The target is a CheW-like domain-containing protein from Cyanobacteriota.

Target sequence: MDNSVLTLTTTRRGEIAPPNLGESYLKFEVGQGTQVGLPMRQVQEVMVLQPRYLTPIPNMMPGLLGLMHRRSKVLWVIDLAMLLDVGRLDYSPQQYDIVILRTGSIAVAAAVKRVDGIAWALPDTLQPVPSHVTKGLIPYSRACILQAQDVIFMLDGEAILQAPLLQHS

Starting minibinder: DNKYVQQFRQLLSSTKNPSIQQFVRQMIRTMRHMIEQLKEEEEEEEDEEDEEEKEKALRGMFQILMKLYQQFLKAQQ

Predicted complex (target, then binder):
């Protein structure tokens, strides 16, 4: 094992190493003030979708907004707040903030209230999800982070992609 | 005229059920919407792979819509 003391100025290849900030995640808001995160490795893309490019389908289950296409693939668009049972998007928004999440070859577009940016979490700041949170959060959250007066629910993208409303094929 | 839209038009004329007709009209709107999006994304692309990619996306949309249509028909019984 090397004898180095890790500092902001120490590198293994002669480059300045970044500080160890932990795992990167996308931080965003769903519903009425619910703060969530998604590991960046499960984020394929963040984009804005104009409403005319969202194609609603009649008789959709609650939480399905319709279809969109991106790079030759057709994606379901879901209202993530509805999936998590923490609210819903406003009717007829001026634009959709979209997080495309992916695991392997499976992807879905999640419409969210607002994307806040990238943040980092050290593993020891993650805590188990309390058993008494809204029932919709429990199946889709892997952990939470307590920050000041806020709770950030770290989502499980694989669980979201396996959600029953997406398995209707 | 797009071949997938034509197939949906045939479905539309094969039924008198208003709920089914409404569903098929939405399928047509969905397919036309995607065709329009693909036209808007086309720029200086002369590559045959671009045309193949567009056809793959249209076929994917068609297959999804047909599956939803069958599920809708079952719900109408």
């Amino acid at each position: 094992m090397d004898n180095s003391v890790l500092t902001l100025t120490t590198t293994r290849r002669g480059e300045i190493a970044p500080p160890n900030l932990g795992e990167s995640y996308l931080k965003f808001e769903v519903g009425q003030g619910t703060q969530v995160g998604l590991p960046m490795r499960q984020v394929q893309e963040v984009m804005v979708l104009q409403p005319r490019y969202l194609t609603p389908i009649p008789n959709m289950m609650p939480g399905l907004l319709g279809l969109m296409h991106r790079r030759s693939k057709v994606l379901w668009v879901i209202d993530l707040a509805m999936l998590l049972d923490v609210g819903r998007l406003d009717y007829s928004p001026q634009q959709y903030d979209i997080v495309i999440l992916r695991t392997g070859s499976i992807a879905v577009a999640a419409a969210v209230k607002r994307v806040d940016g990238i943040a980092w979490a050290l593993p020891d700041t993650l805590q188990p999800v309390p058993s008494h949170v809204t029932k919709g959060l429990i199946p889709y959250s892997r952990a939470c982070i307590l920050q000041a007066q806020d709770v950030i629910f770290m989502l499980d993208g694989e669980a979201i992609l396996q959600a029953p409303l997406l398995q209707h094929s | 005229d797009n071949k997938y839209v034509q197939q949906f038009r045939q479905l539309l004329s094969s039924t008198k059920n208003p709920s089914i007709q409404q569903f098929v009209r939405q399928m047509i709107r969905t397919m036309r919407h995607m065709i329009e999006q693909l036209k808007e994304e086309e720029e200086e692309e002369e590559d045959e792979e671009d045309e193949e990619e567009k056809e793959k996306a249209l076929r994917g949309m068609f297959q999804i819509l047909m599956k939803l249509y069958q599920q809708f028909l079952k719900a109408q019984q």

Every structure and binding effect described here is computed, and none has been measured.

The starting binder has no reliably predicted position on the target, so Leu38, in its second helix, has no known partner. What does Leu38→His do?

The candidate ranks worse, and the starting design remains the current lead. Its placement is still uncertain, so contacts cannot explain the result.

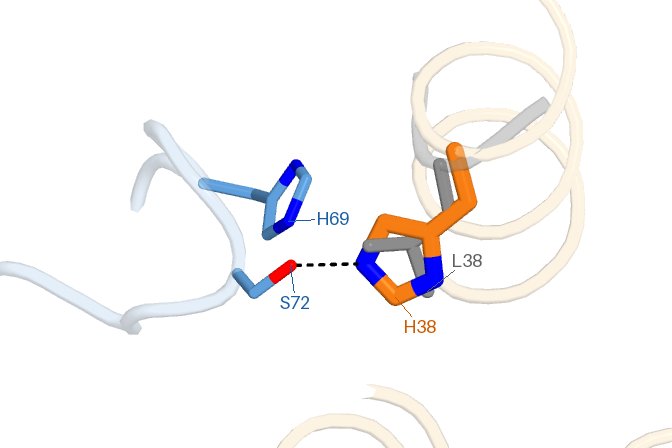
Leu38→His near target His69 and Ser72, with the old binder laid onto the new pose, the old side chain gray, the new one orange and target residues blue. Throughout, dashed lines are the polar contacts of just the one model drawn; the text counts only contacts that most of the models share.

Binder Thr30, also in helix 2, likewise has no assignable contact. What follows from Thr30→Ser?

The modelled interface improves greatly, and this becomes the current lead. The binder now takes a defined position, with Ser30 hydrogen-bonded to the backbone of target Pro56. Serine keeps threonine's hydroxyl without its methyl group, which probably lets it approach this loop closely.

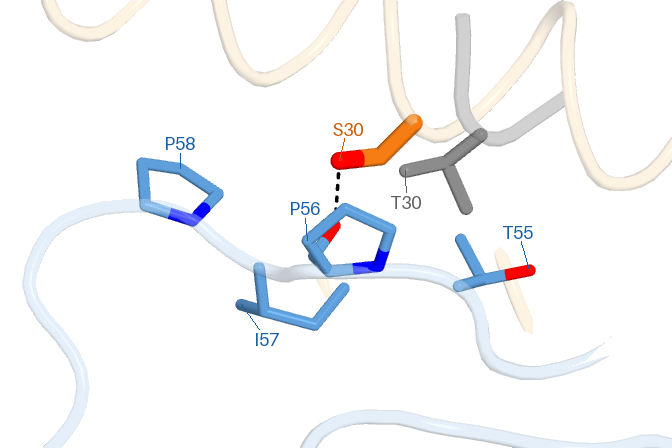
Thr30→Ser beside target Thr55, Pro56, Ile57 and Pro58.

One turn along, binder His33 hydrogen-bonds to the target's Thr55 and Arg52 backbone, and rests against its Tyr53 and Thr55. How does His33→Asn fare?

It ranks about the same and is not kept. Asn33 retains only the contacts with target Thr55, while binder Gln37 gains a hydrogen bond to target His69 and binder Met61 leaves target Val74. An amide seems an adequate polar partner for the threonine.

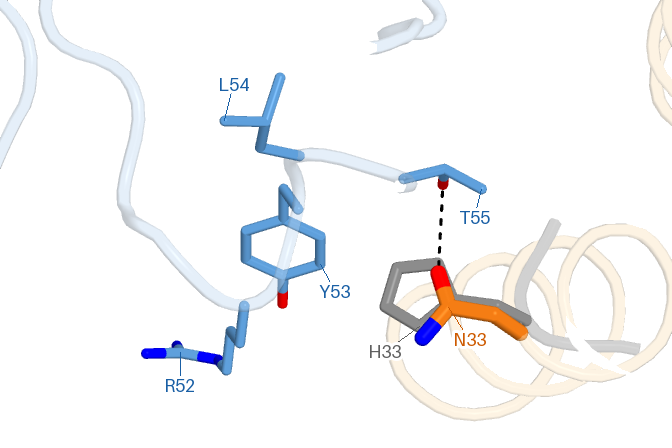
His33→Asn beside target Arg52, Tyr53, Leu54 and Thr55.

In helix 3, binder Ala57 lies against target Ser72. What is the effect of Ala57→Lys?

This mutation is expected to hurt and is dropped. Lysine keeps that contact and hydrogen-bonds to target His69, although binder His33 loses touch with target Tyr53. Accommodating a long, charged side chain here may cost more than the new bond returns.

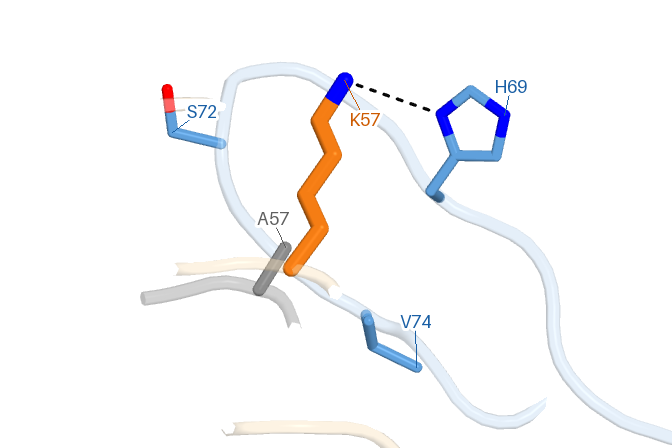
Ala57→Lys with target His69, Ser72 and Val74.

Binder Met27, in helix 2, only grazes target Pro58. Does Met27→Lys matter?

The ranking hardly moves, and the current lead stands. Lysine brushes target Ile57 and Pro58, suggesting a peripheral position. Elsewhere, binder Lys56 gains a contact while binder Phe23 and His33 lose some.

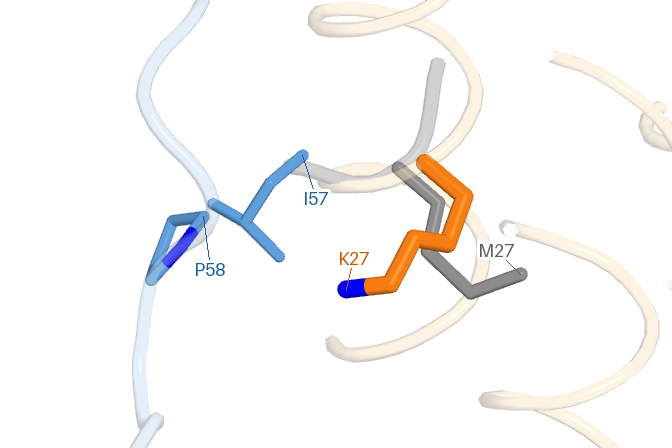
Met27→Lys near target Ile57 and Pro58.

Binder Gln71, in helix 3, leans on His168 near the target's C-terminus. What about Gln71→Arg?

It is computed to be neutral and is not adopted. Arginine keeps the contact and adds a hydrogen bond to that histidine's backbone, perhaps worth little at a potentially mobile chain end.

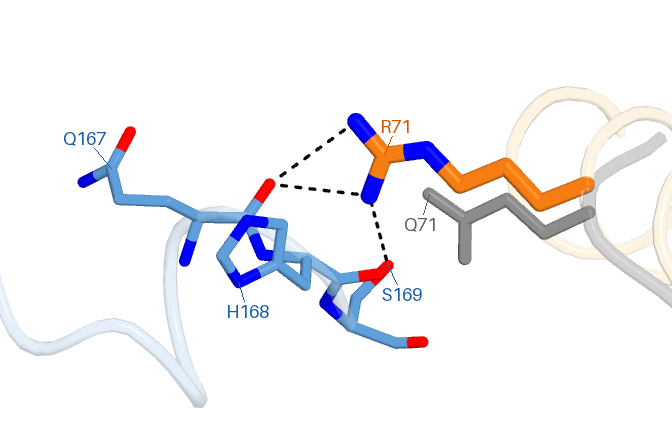
Gln71→Arg beside target Gln167, His168 and Ser169.

Binder Glu45, in helix 2, has no lasting contact with the target. How does Glu45→Asp compare?

The candidate ranks level with the current lead, which stays. Aspartate does not engage the target either, and the contacts gained and lost elsewhere apparently balance.

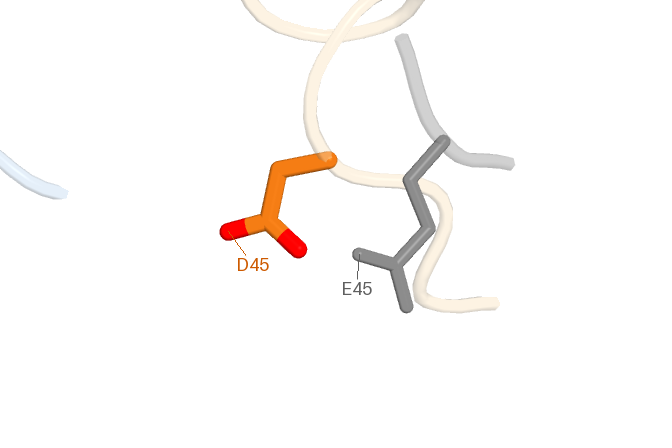
Glu45→Asp, with no target residue close enough to draw.

In binder helix 2, Met34 touches target His69, Gln37 touches target Tyr53, and Glu41 hydrogen-bonds to target His69. What comes of Met34→Arg + Gln37→Asn + Glu41→Phe?

The modelled interface deteriorates, and the set is discarded. The binder docks differently, with Arg34 hydrogen-bonding to target Gln127 and lying against target Pro128, while Asn37 and Phe41 find no steady partner. Losing the original contacts together plausibly causes the move, but no single mutation can be blamed.

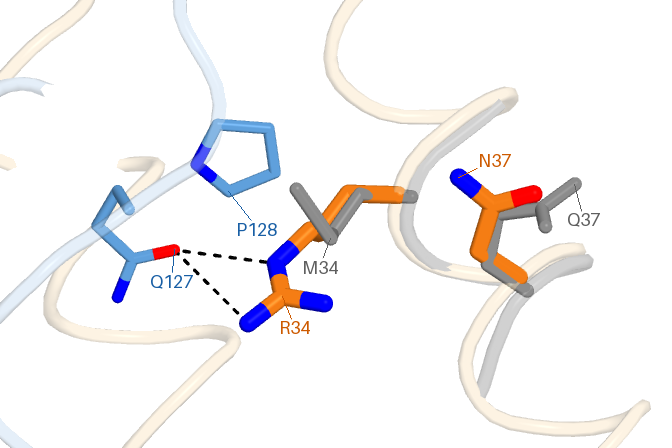
Met34→Arg + Gln37→Asn near target Gln127 and Pro128, with the old binder laid onto the new pose.

Binder Gln26 and Leu38, in helix 2, and Glu53, in helix 3, meet target Pro58, His69 and Ser72 respectively. How does Gln26→Val + Leu38→Ala + Glu53→Ser turn out?

This candidate is expected to be a much weaker binder and is set aside. Val26 still meets the proline, but Ala38 and Ser53 scarcely reach their partners, and binder Leu68 loses target Trp76. The shorter side chains probably leave the surface poorly covered, though their separate effects are unknown.

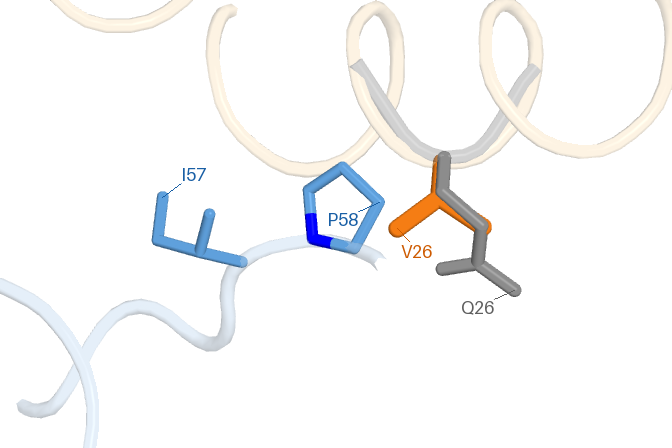
Gln26→Val beside target Ile57 and Pro58.

Binder Phe23, in helix 2, covers target Pro58 and Asn59, while binder Gln37 and Ala57 touch target Tyr53 and Ser72 respectively. What happens with Phe23→Leu + Gln37→Ala + Ala57→Gly?

The combination is computed to be favorable, and all three mutations enter the current lead. Leu23 keeps target Pro58, Ala37 keeps target Tyr53, and Gly57 skims target His69, Ser72 and Val74. Binder His33, Met34 and Glu40 gain contacts with target Pro56, Leu67 and Tyr53 respectively, while a few others lapse. Smaller side chains may let the helices settle differently, but the credit cannot be divided.

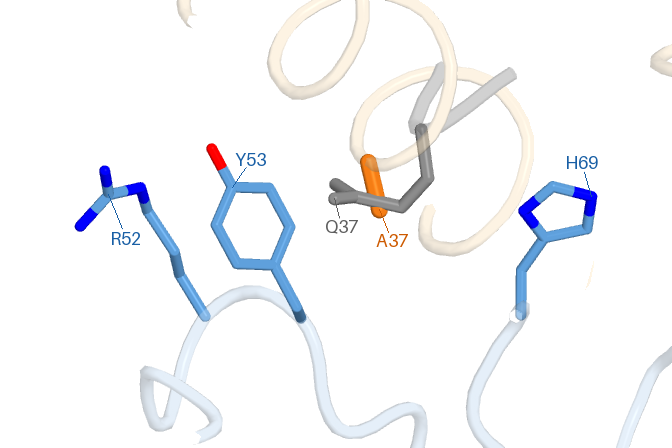
Gln37→Ala with target Arg52, Tyr53 and His69.

Binder Gly57 now makes only glancing contact with target His69, Ser72 and Val74. What does Gly57→Val bring?

Valine is expected to help, and it is carried forward. It sits against all three residues, while binder Met34 and Glu41 close in on target His69 and binder Ile64 meets target Val74. A compact hydrophobic group seems to fill space that glycine leaves empty, without lysine's length or charge.

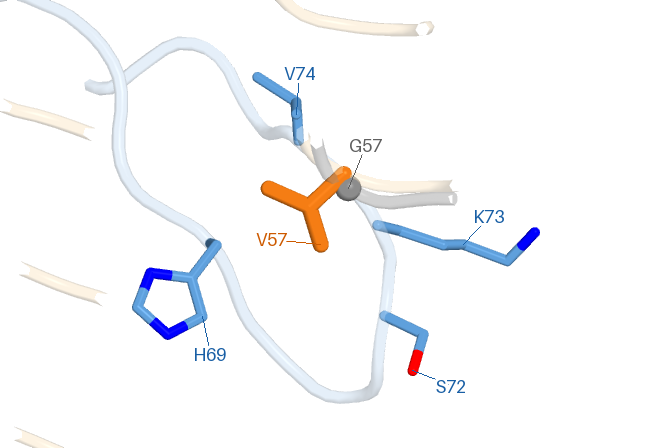
Gly57→Val among target His69, Ser72, Lys73 and Val74.

Binder Glu53 touches and hydrogen-bonds to target Ser72. Where does Glu53→Tyr rank?

It ranks alongside the current lead and is not retained. The tyrosine lies against target His69, Arg71 and Ser72, hydrogen-bonding to the histidine and to the backbone of the other two. The contacts do not explain why this brings no gain.

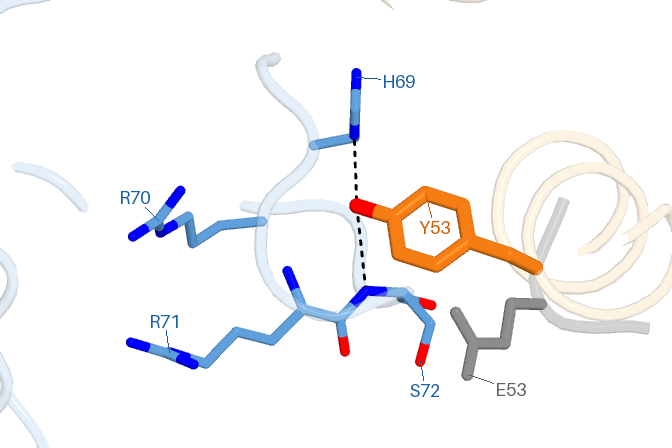
Glu53→Tyr beside target His69, Arg70, Arg71 and Ser72.

Binder Glu41 rests on target His69 and hydrogen-bonds to it. What does shortening it by Glu41→Asp do?

The modelled interface is essentially unchanged, so glutamate stays. Aspartate makes the same contacts, which suggests some tolerance in length.

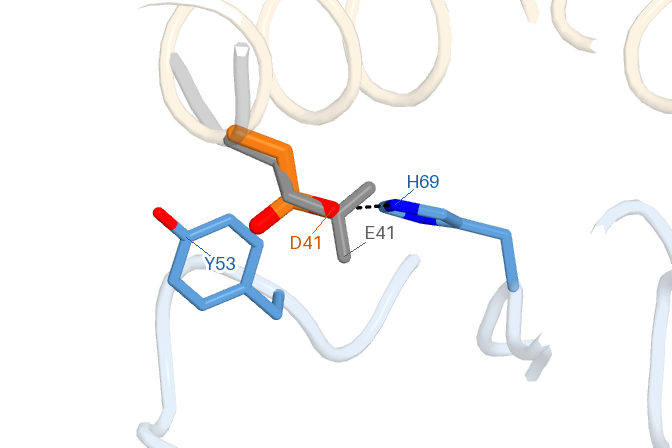
Glu41→Asp near target Tyr53 and His69.

What if the same partner of target His69 loses its charge, through Glu41→Gln?

No real difference is predicted, and the current lead holds. Glutamine preserves both the contact and the hydrogen bond, so a negative charge appears unnecessary.

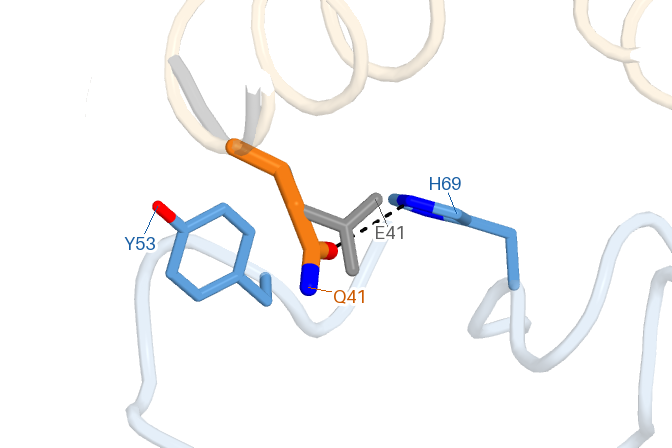
Glu41→Gln near target Tyr53 and His69.

Binder Glu41 and Glu53 bond to target His69 and Ser72 respectively, and binder Gly60, in helix 3, just reaches target Val74. How does Glu41→Asp + Glu53→Tyr + Gly60→Gln perform?

The set is computed to be neutral and is left behind. The new tyrosine repeats its earlier contacts, and Gln60 lies along target Lys73 and Val74, bonding to the backbone of target Ser72 and Val74. However, Asp41 loses its hydrogen bond, and binder Glu44 loses a salt bridge to target Arg52 and a hydrogen bond to target Tyr53. Gains on one helix may cancel losses on the other.

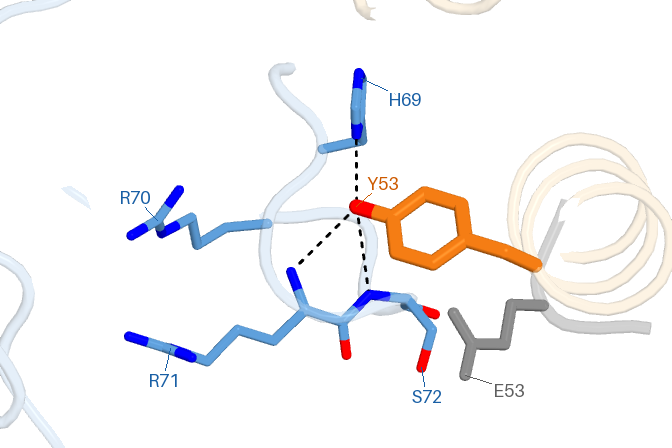
Glu53→Tyr within the combined candidate, beside target His69, Arg70, Arg71 and Ser72.

Binder His33 now touches target Thr55 and Pro56, and still hydrogen-bonds to the target's Thr55 and Arg52 backbone. What results from His33→Leu?

A weaker binder is expected, so histidine remains. Leucine contacts only target Pro56, and its side chain can form neither bond. Since asparagine keeps the bond to target Thr55 and is tolerated in an earlier lead, polarity probably matters more here than the ring.

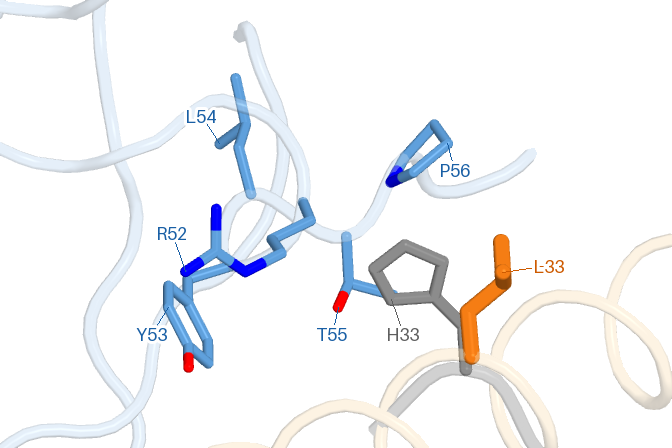
His33→Leu beside the target stretch from Arg52 to Pro56.

Binder Ser30 hydrogen-bonds to the backbone of target Pro56. How is Ser30→Val received?

The modelled interface deteriorates sharply, and serine stays. Valine meets target Thr55 and Ile57 without the hydrogen bond, and binder Leu23, His33 and Met34 lose their contacts with target Pro58, Pro56 and Leu67 respectively. Valine and threonine both branch next to the backbone and both fare badly, so crowding is a likely cause, beyond the missing hydroxyl.

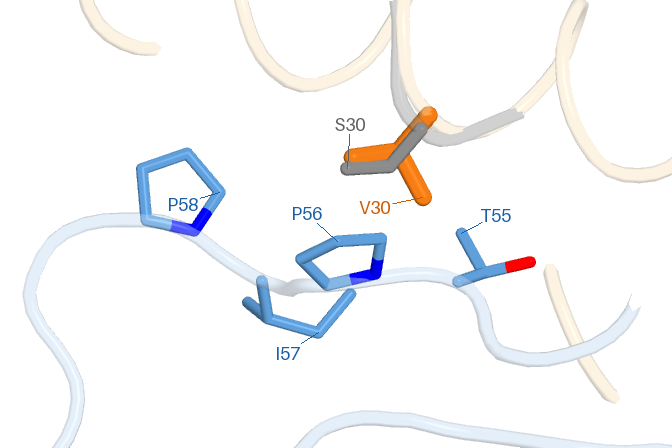
Ser30→Val beside target Thr55, Pro56, Ile57 and Pro58.

Binder Gln26 and Leu38 touch target Pro58 and His69 respectively, and binder Glu53 bonds to target Ser72. What is predicted for Gln26→His + Leu38→Glu + Glu53→Arg?

The candidate ranks worse and is not kept. Each new residue reaches the same partner, but the hydrogen bond to target Ser72 disappears. Binder Glu44 also loses target Arg52 and Tyr53, and binder Ile64 loses target Trp76. These losses, or a charge in place of leucine, may contribute, but the mutations are not tested separately.

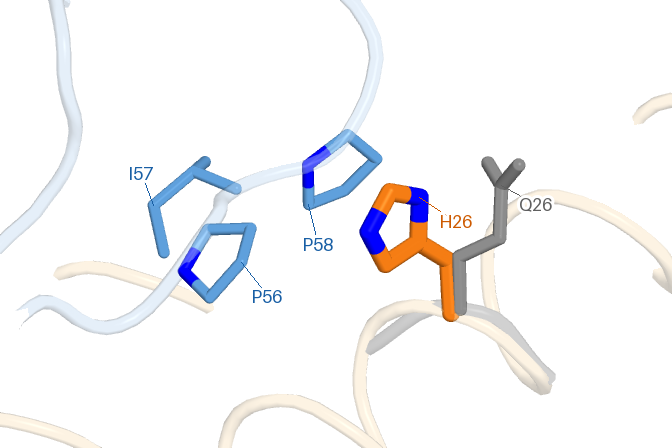
Gln26→His beside target Pro56, Ile57 and Pro58.

The best design overall carries Phe23→Leu + Thr30→Ser + Gln37→Ala + Ala57→Val. It has a confidently modelled interface and is expected to be a far stronger binder than the start.

Its sequence: DNKYVQQFRQLLSSTKNPSIQQLVRQMIRSMRHMIEALKEEEEEEEDEEDEEEKEKVLRGMFQILMKLYQQFLKAQQ

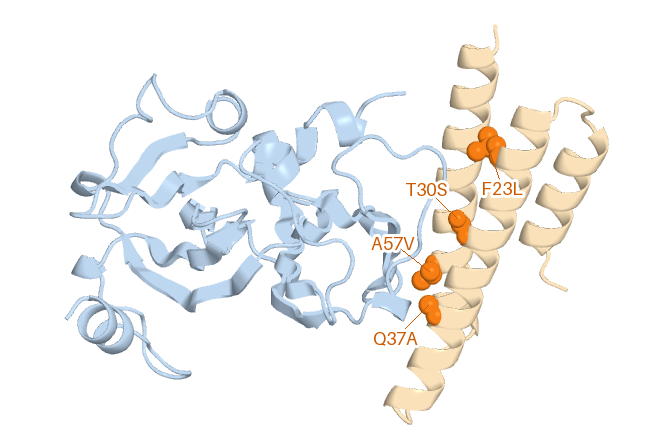
The whole final complex, with the target pale blue, the binder pale orange and side chains that differ from the start as orange spheres.

The predictions favor a binder that lays one helix along the target loop from Thr55 to Pro58. Binder position 30 matters most clearly, calling for a small, unbranched serine that bonds to the backbone of target Pro56. Position 33 suits a hydrogen-bonding partner for target Thr55, such as histidine or asparagine.

Around target His69, Ser72 and Val74, they favor a compact hydrophobic valine at binder position 57 and accept glutamate, aspartate or glutamine at 41. Binder Met34 and Leu38 also cover the histidine, and every candidate replacing either ranks worse, though mostly alongside other mutations. In the final model, binder Met61, Ile64 and Leu65 cover the hydrophobic patch of target Ile57, Leu67, Val74 and Trp76, while binder Glu40 and Glu44 pair with target Arg52, but these binder positions are not tested directly.

The predictions argue against branching at binder position 30, leucine at 33 and lysine at 57, and they give no clear reward for extra hydrogen bonds from positions 53 and 71.